The starting design was a 69-residue minibinder whose four helices sat against strands, loops and a helix of its target, a putative aromatic ring hydroxylating dioxygenase beta subunit from an unclassified Sphingobium.

Target sequence: MSAVSLLSPAERQAIEAECNRLVVAYAVLVDRRRYDEMVALFTEDCLFERPGVEAKGSEALRAFLDSRPATIATRHLCSHPFFERVGADEATAITYVTIFHGEGSDEGPNEVPGVAGLAEFHDVFRLTPNGWRIAHRVAKPTMIVRQ

Starting binder: RKIKVSKKITKKEARELYDKIMRENASVKEAKELVREALGVEDEEDADALVLALTEGPEALLKLIEVKD

Predicted complex (target, then binder):
């Protein structure tokens, strides 16, 4: 008997809501440098990728976060995830992300030249004994501000 | 502290380097090669740190570097 093939609409909605929570939590936690909590959103054996960055496992992910300069301020504005697949123990989604970044404080207000870019998060979520977590994220730039 | 590099880079050039890495969806290896060439950095850990700073924005890179005499 496989739970993946027998999701009720209510079960699907609950999974989507929890995975959406992870996406939104990531954005707030990374922007506010709450790195212990941010890493906890991912599986221990996670894979995080973006241009110039590849972190294999939660230890490598934490090392990447610790390398982020203290003088940079960011805001990640995420869409609601578009779910491509939802199963009992694994789900995938695409999230559109608008990114601002610049020099300043985490509290702001900070002056920035505009949107830094748009990207997509391509996420695989996995159910663990401690709940749903992000197992694989590819952050893919999709629009670059013309200079 | 600051990372010593052998080549001077302007704010505009740092932005262009950032944009290139994003536009090309550069791998870690490709991004390091671009940074090494642009800044003239030899140390592997320094190159890693410069790539990570650059991917947070060109301003982060500029604050991290100091040009050798």
């Amino acid at each position: 008997m496989s739970a993946v093939s027998l999701l009720s609409p209510a079960e699907r909605q609950a999974i989507e809501a929890e995975c959406n929570r992870l996406v939104v939590a990531y954005a707030v936690l990374v922007d506010r440098r709450r790195y212990d909590e941010m890493v906890a959103l991912f599986t221990e054996d996670c894979l995080f990728e973006r241009p110039g960055v590849e972190a294999k496992g939660s230890e490598a992910l934490r090392a990447f976060l610790d390398s982020r300069p203290a003088t940079i301020a960011t805001r990640h504005l995420c869409s609601h995830p578009f779910f491509e697949r939802v199963g009992a123990d694994e789900a995938t989604a695409i999230t559109y992300v608008t990114i601002f970044h610049g020099e300043g404080s985490d509290e702001g207000p900070n002056e920035v030249p505009g949107v830094a870019g748009l990207a997509e998060f391509h996420d695989v979520f996995r159910l663990t004994p401690n709940g749903w977590r992000i197992a694989h994220r590819v952050a893919k730039p999709t629009m670059i501000v013309r200079q | 502290r600051k990372i010593k590099v052998s080549k001077k880079i302007t704010k505009k050039e740092a932005r262009e380097l950032y944009d290139k890495i994003m536009r090309e969806n550069a791998s870690v290896k490709e991004a390091k090669e671009l940074v090494r060439e642009a800044l003239g950095v030899e140390d592997e850990e320094d190159a890693d740190a410069l790539v990570l700073a650059l991917t947070e924005g060109p301003e982060a890179l500029l604050k991290l570097i100091e040009v050798k005499d």

All structures here were modeled, so every effect on binding is a prediction rather than a measurement.

The binder's first helix lay across target P51, P141, I144 and Q147, and the following loop and second helix met target G52 to E54. The third helix reached target F64 and S67, with its E56 forming salt bridges to target R50 and R68. The fourth covered target P69, T71 and E103. Each round was compared with the reference, the best design up to that point.

## Round 1: positions 15, 26 and 28

The binder changes were R to Q at position 15, A to I at position 26 and V to F at position 28. R15 had rested on target Q147 and V28 on V53 and E54, while A26 shared a backbone hydrogen bond with G52. The result was a large predicted loss, and the starting design remained the reference. The variant could not be placed reliably on the target, so no contacts explained the loss.

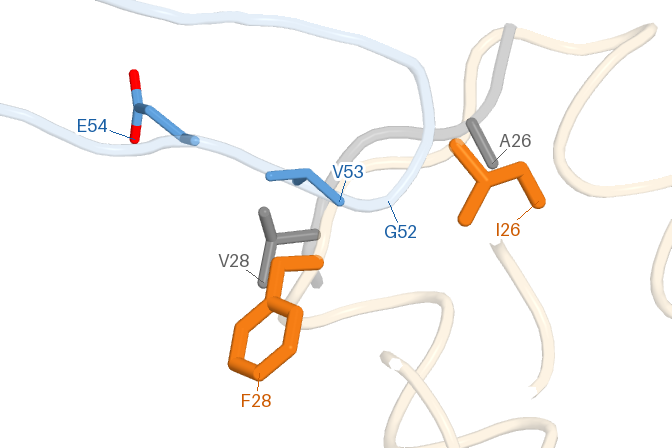
V to F at position 28 and A to I at position 26 are shown by target G52, V53 and E54, with old side chains gray, new ones orange and target residues blue. In every panel, a dashed line is a polar contact in that particular model; the text follows the consensus of the predictions, so the two can differ.

## Round 2: positions 28, 52 and 57

This round combined V to A at position 28, L to N at position 52 and G to S at position 57. V28 had touched target V53 and E54, L52 had lain against V53, F64 and S67, and G57 had grazed H101. The set was predicted to be advantageous and became the reference. A28 kept target V53, S57 brushed I72 and H101, and N52 stayed on F64 and S67 while hydrogen bonding to the latter. An amide plausibly suited that serine better than leucine did, though no change was tested alone.

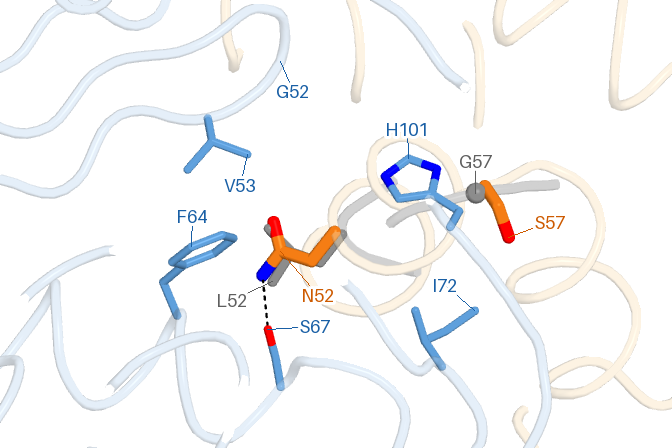
L to N at position 52 and G to S at position 57 appear with target V53, F64, S67, I72 and H101.

## Round 3: position 26

A to L at position 26 altered the loop residue whose backbone bonded to target G52. It was predicted to be tolerated, without benefit, and A26 stayed. Leucine made the same bond, which probably depended little on the side chain.

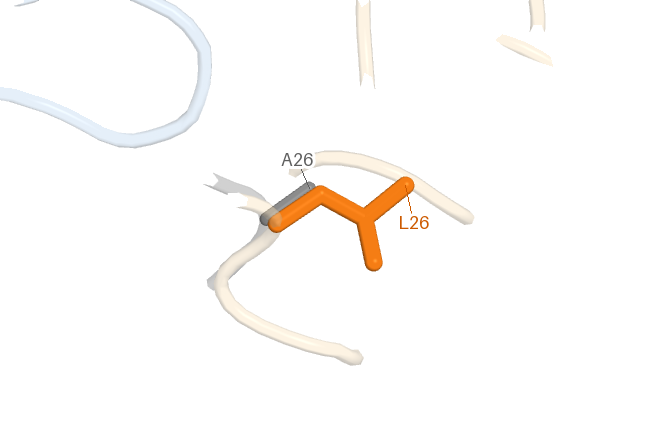
A to L at position 26 is shown with no target residue near enough to draw.

## Round 4: position 28

In the second helix, A to F at position 28 replaced a methyl group resting on target V53. The variant was a poorer predicted binder and was dropped. F28 contacted target G52 and V53, and binder T55 gained contacts with R50 and G52. Added contact did not help, perhaps because the ring was awkward to fit so near the target strand.

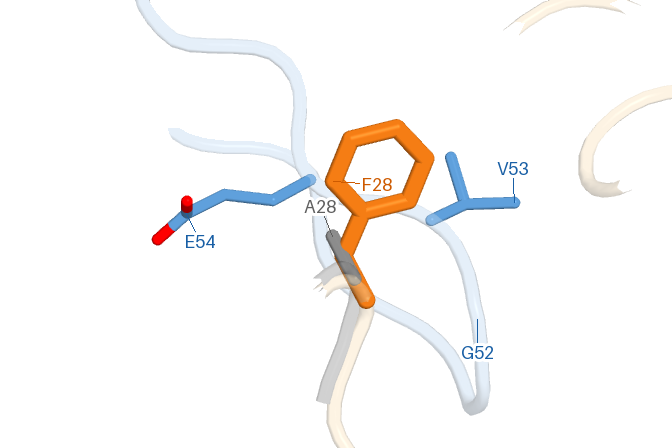
A to F at position 28 is drawn beside target G52, V53 and E54.

## Round 5: position 19

The change was D to L at position 19, a first-helix site with no lasting target contact. It brought a large predicted gain and was carried forward. L19 settled against target I144, and binder R15 gained a hydrogen bond to the backbone of V145, although binder E56 lost its packing on R68 and its backbone bond to H101. Covering a hydrophobic isoleucine with leucine, in place of a nearby charge, likely outweighed those losses.

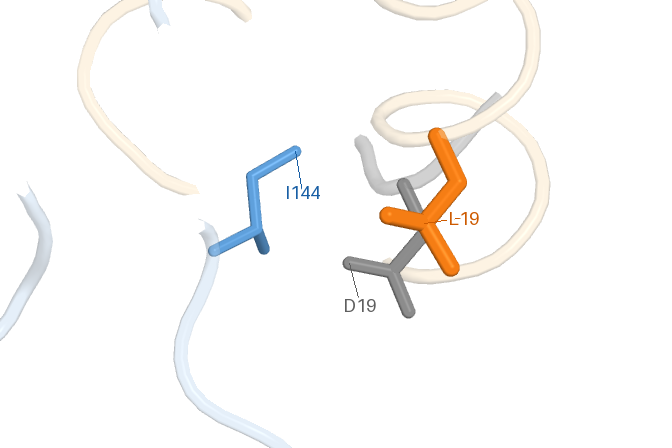
D to L at position 19 is shown with target I144.

## Round 6: positions 46 and 48

D to L at position 46 came with D to E at position 48, both in the third helix, where neither aspartate had steadily touched the target. The pair made a better predicted binder, which became the reference. Neither new residue held a target contact either, so the interface did not explain the gain. Leucine and glutamate favor helices more than aspartate does and may have steadied the binder's fold.

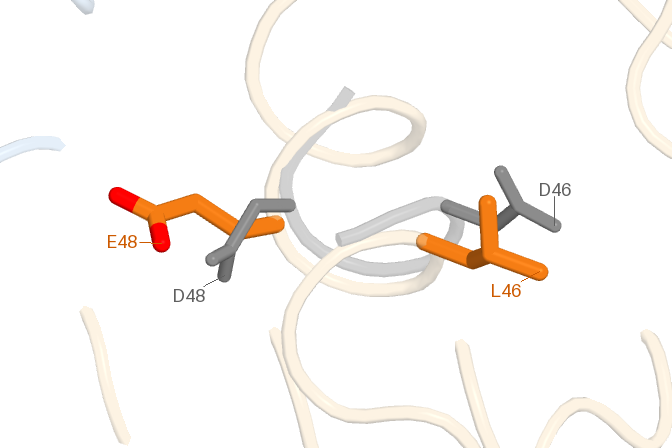
D to L at position 46 and D to E at position 48 appear with no target residue in drawing range.

## Round 7: position 56

E to W at position 56 replaced the glutamate that paired with target R50 and R68 and leaned on P69. This was predicted to be damaging, so E56 was retained. Tryptophan lay against target F64, R68 and T74 and hydrogen bonded to S67, while binder N52 lost its bonds to R50 and S67. The new packing apparently did not repay the disruption of the surrounding polar network.

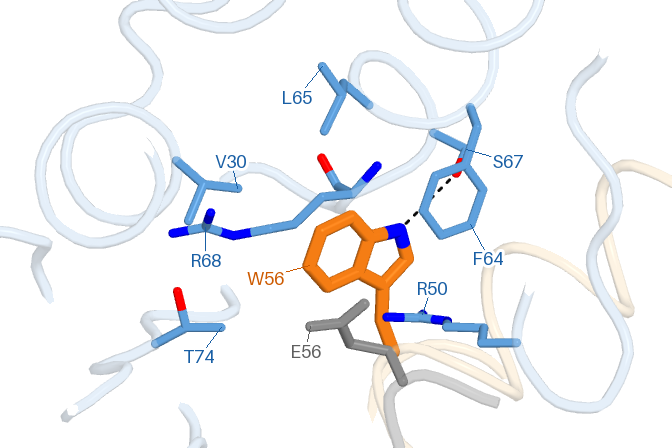
E to W at position 56 is shown among target R50, F64, S67, R68 and T74.

## Round 8: positions 52, 56 and 60

The changes were N to K at position 52, E to Q at position 56 and A to S at position 60. N52 had bonded to target R50 and S67, E56 had paired with R50 and R68, and A60 had sat on P69 and I72. A large predicted loss followed, and none was kept. K52 held only target F64, while Q56 and S60 scarcely reached the target. Removing an acid and adding a base near the arginines was a plausible cause, though not an isolated one.

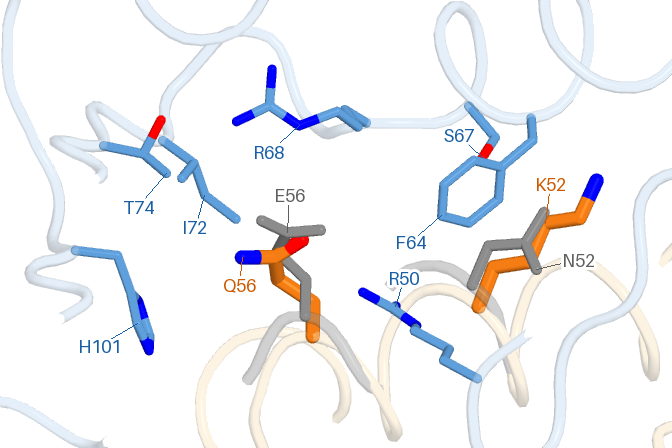
E to Q at position 56 and N to K at position 52 appear with target R50, F64, S67 and R68.

## Round 9: position 18

Y to K at position 18 exchanged a first-helix ring that lay on target I144. The substitution was predicted to be damaging and was set aside. Lysine found no stable contact, suggesting again that I144 benefited from nonpolar cover.

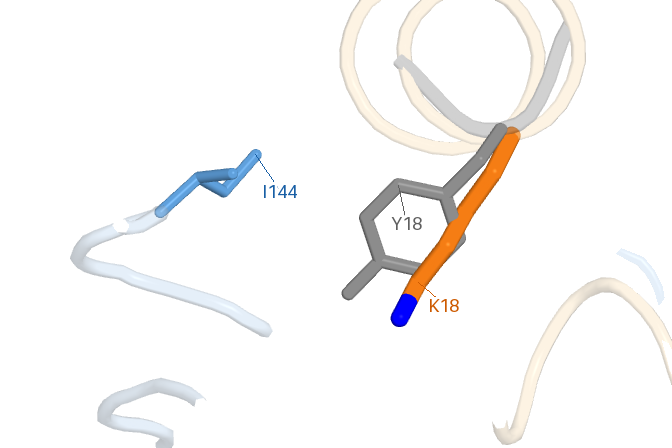
Y to K at position 18 is drawn with target I144.

## Round 10: positions 31 and 57

A to V at position 31 was paired with S to Y at position 57. A31 had rested on target G52, and S57 had skimmed I72 and H101. This was a far poorer predicted binder, and the reference stood. V31 kept target G52 and Y57 pressed on H101, but binder M22, V51 and K63 lost contact with I144, G52 and T71, respectively. Such scattered losses suggested that bulk at one or both sites shifted the binder.

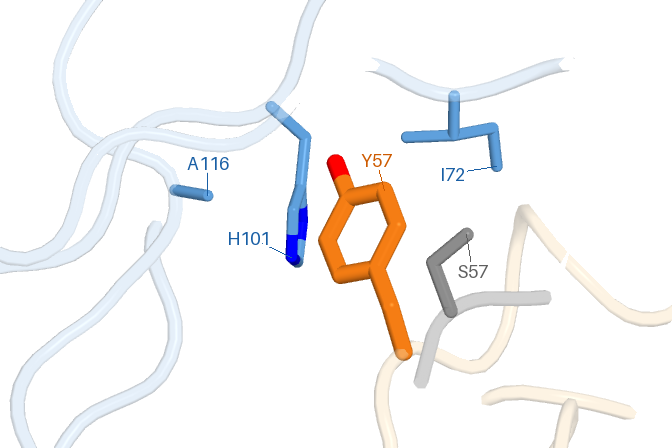
S to Y at position 57 is shown near target I72, H101 and A116.

## Round 11: position 22

M to I at position 22 altered a side chain spanning target P51, P141 and I144. Predicted binding was essentially unchanged, and methionine stayed. Isoleucine kept both prolines but missed I144, perhaps at little cost because binder Y18 and L19 still covered it.

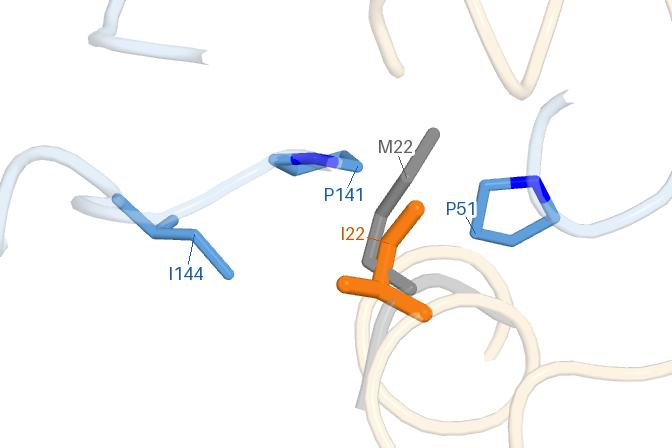
M to I at position 22 appears beside target P51, P141 and I144.

## Round 12: positions 25 and 60

This round joined N to G at position 25 with A to Y at position 60. N25 had only brushed target P51, whereas A60 sat against P69 and I72. The pair gave a predicted loss and was discarded. Both sites kept their partners, but binder N52 no longer packed against target S67, nor K63 against T71. Either a looser glycine loop or crowding by tyrosine could have been responsible.

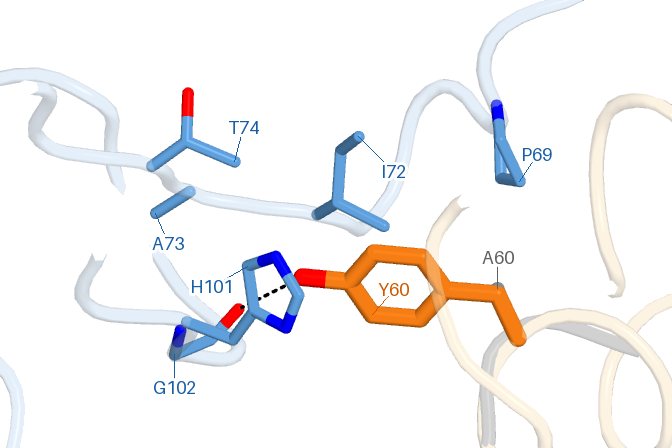
A to Y at position 60 is shown with target P69, I72 and their neighbors.

## Round 13: positions 52, 55 and 63

N to K at position 52 came with T to S at position 55 and K to S at position 63. N52 had bonded to target R50 and S67, T55 had bonded to R50, and K63 had touched T71 and paired with E103. Together they were predicted to be damaging and were not adopted. S55 preserved its bond, but K52 only packed against target F64 and S67, and S63 lacked the salt bridge. The missing polar interactions at 52, 63 or both probably mattered.

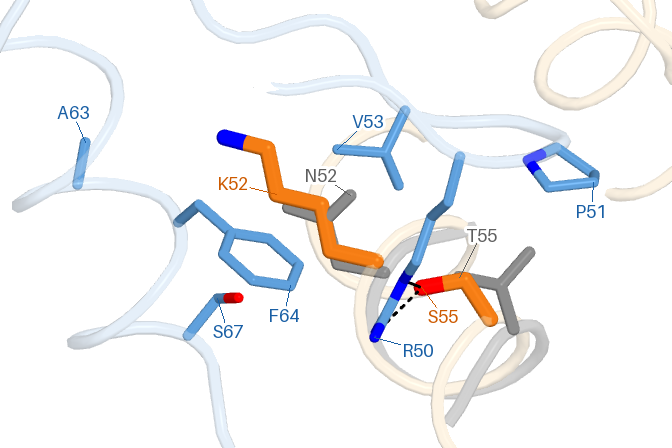
N to K at position 52 and T to S at position 55 are drawn with target R50, F64 and S67.

## Round 14: position 26

A to S at position 26 revisited the backbone link to target G52. Serine was predicted to be tolerated, leaving the reference as it was. The bond persisted, as with leucine, consistent with a role played mainly by the backbone.

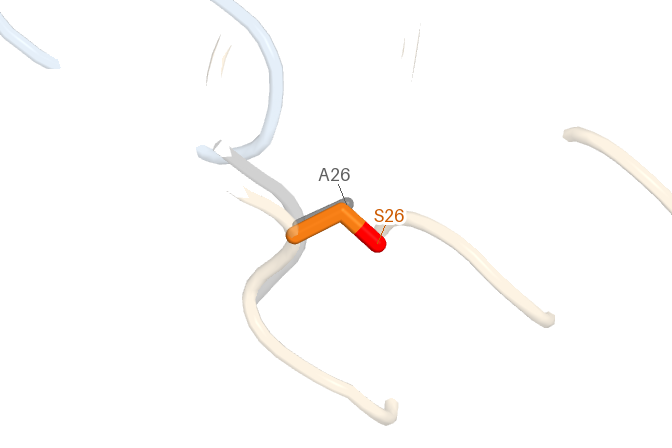
A to S at position 26 appears without any target residue close enough to show.

## Round 15: positions 18, 27 and 60

The changes were Y to F at position 18, S to D at position 27 and A to S at position 60. Y18 had covered target I144, S27 had grazed G52, and A60 had met P69 and I72. A poorer predicted binder resulted and was not kept. F18 and D27 retained their contacts, but S60 lost target I72 and binder K63 lost T71. Looser fourth-helix packing may have contributed, as may the new charge or the missing tyrosine hydroxyl.

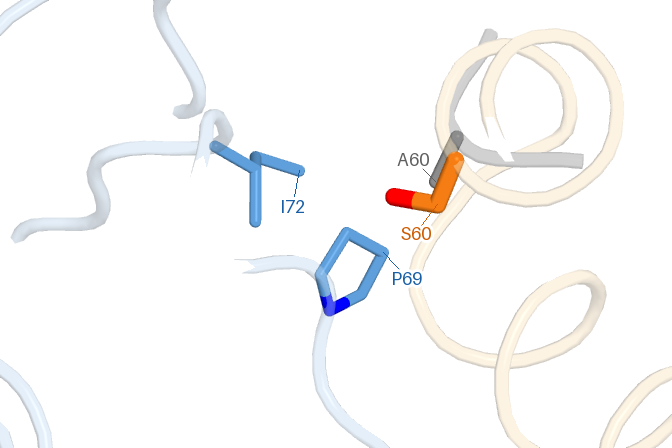
A to S at position 60 is shown by target P69 and I72.

## Round 16: positions 56 and 60

E to F at position 56 accompanied A to S at position 60. E56 had formed salt bridges with target R50 and R68, and A60 had rested on P69 and I72. The combination was predicted to be tolerated but did not displace the reference. F56 lay against target R68, P69, I72 and T74, while S60 made only glancing contact. The ring may have offset the lost salt bridges by covering the patch that position 60 had largely left.

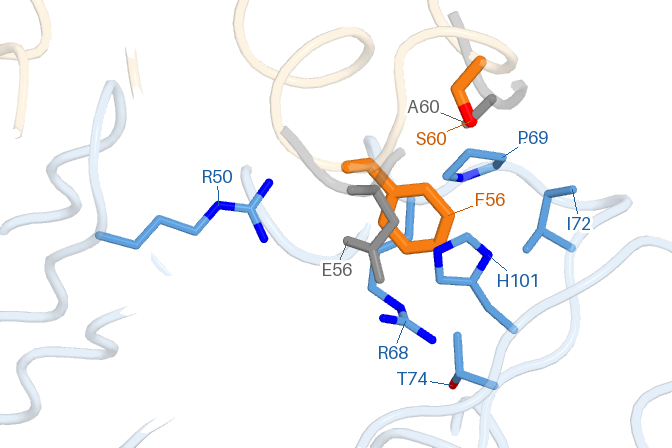
E to F at position 56 and A to S at position 60 appear with target R50, R68, P69, I72 and T74.

## The final design and what the predictions favored

The best design came from round 6 and was a far better predicted binder than the start. It carried A28, N52 and S57 from round 2, L19 from round 5, and L46 and E48 from round 6.

Final binder: RKIKVSKKITKKEARELYLKIMRENASAKEAKELVREALGVEDEELAEALVNALTESPEALLKLIEVKD

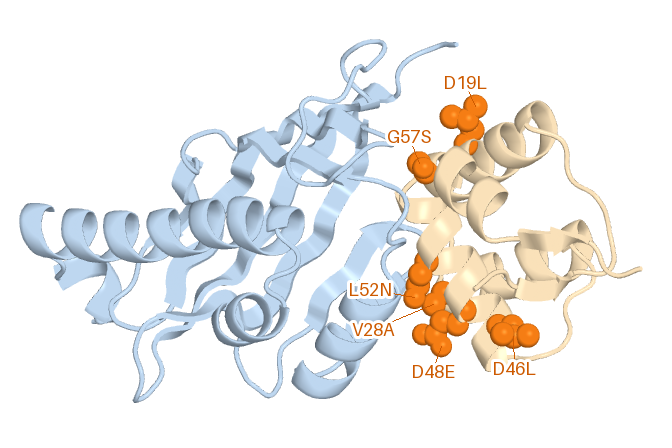
The whole final complex is shown with the target pale blue, the binder pale orange and side chains that differ from the start as orange spheres.

Most clearly, the predictions favored hydrophobic cover for target I144, supplied by binder L19 and Y18, each supported by a single change. Methionine or isoleucine at binder position 22 served target P51 and P141. Around target G52 and V53, they favored a backbone hydrogen bond from position 26 and small residues at 28 and, less certainly, 31.

The favored polar arrangement set binder N52, T55 and E56 around target R50, S67 and R68, with binder K63 opposite E103. The acid at 56 was not indispensable, since phenylalanine alongside S60 broke even. Alanine at 60 suited target P69 and I72, and helix-favoring residues at 46 and 48 appeared to help without steady contact.

The predictions argued against lysine at 18, aspartate at 19, phenylalanine at 28 and tryptophan at 56. Lysine at 52, tyrosine at 57 or 60 and serine at 63 also warranted caution, although each was seen only alongside other changes.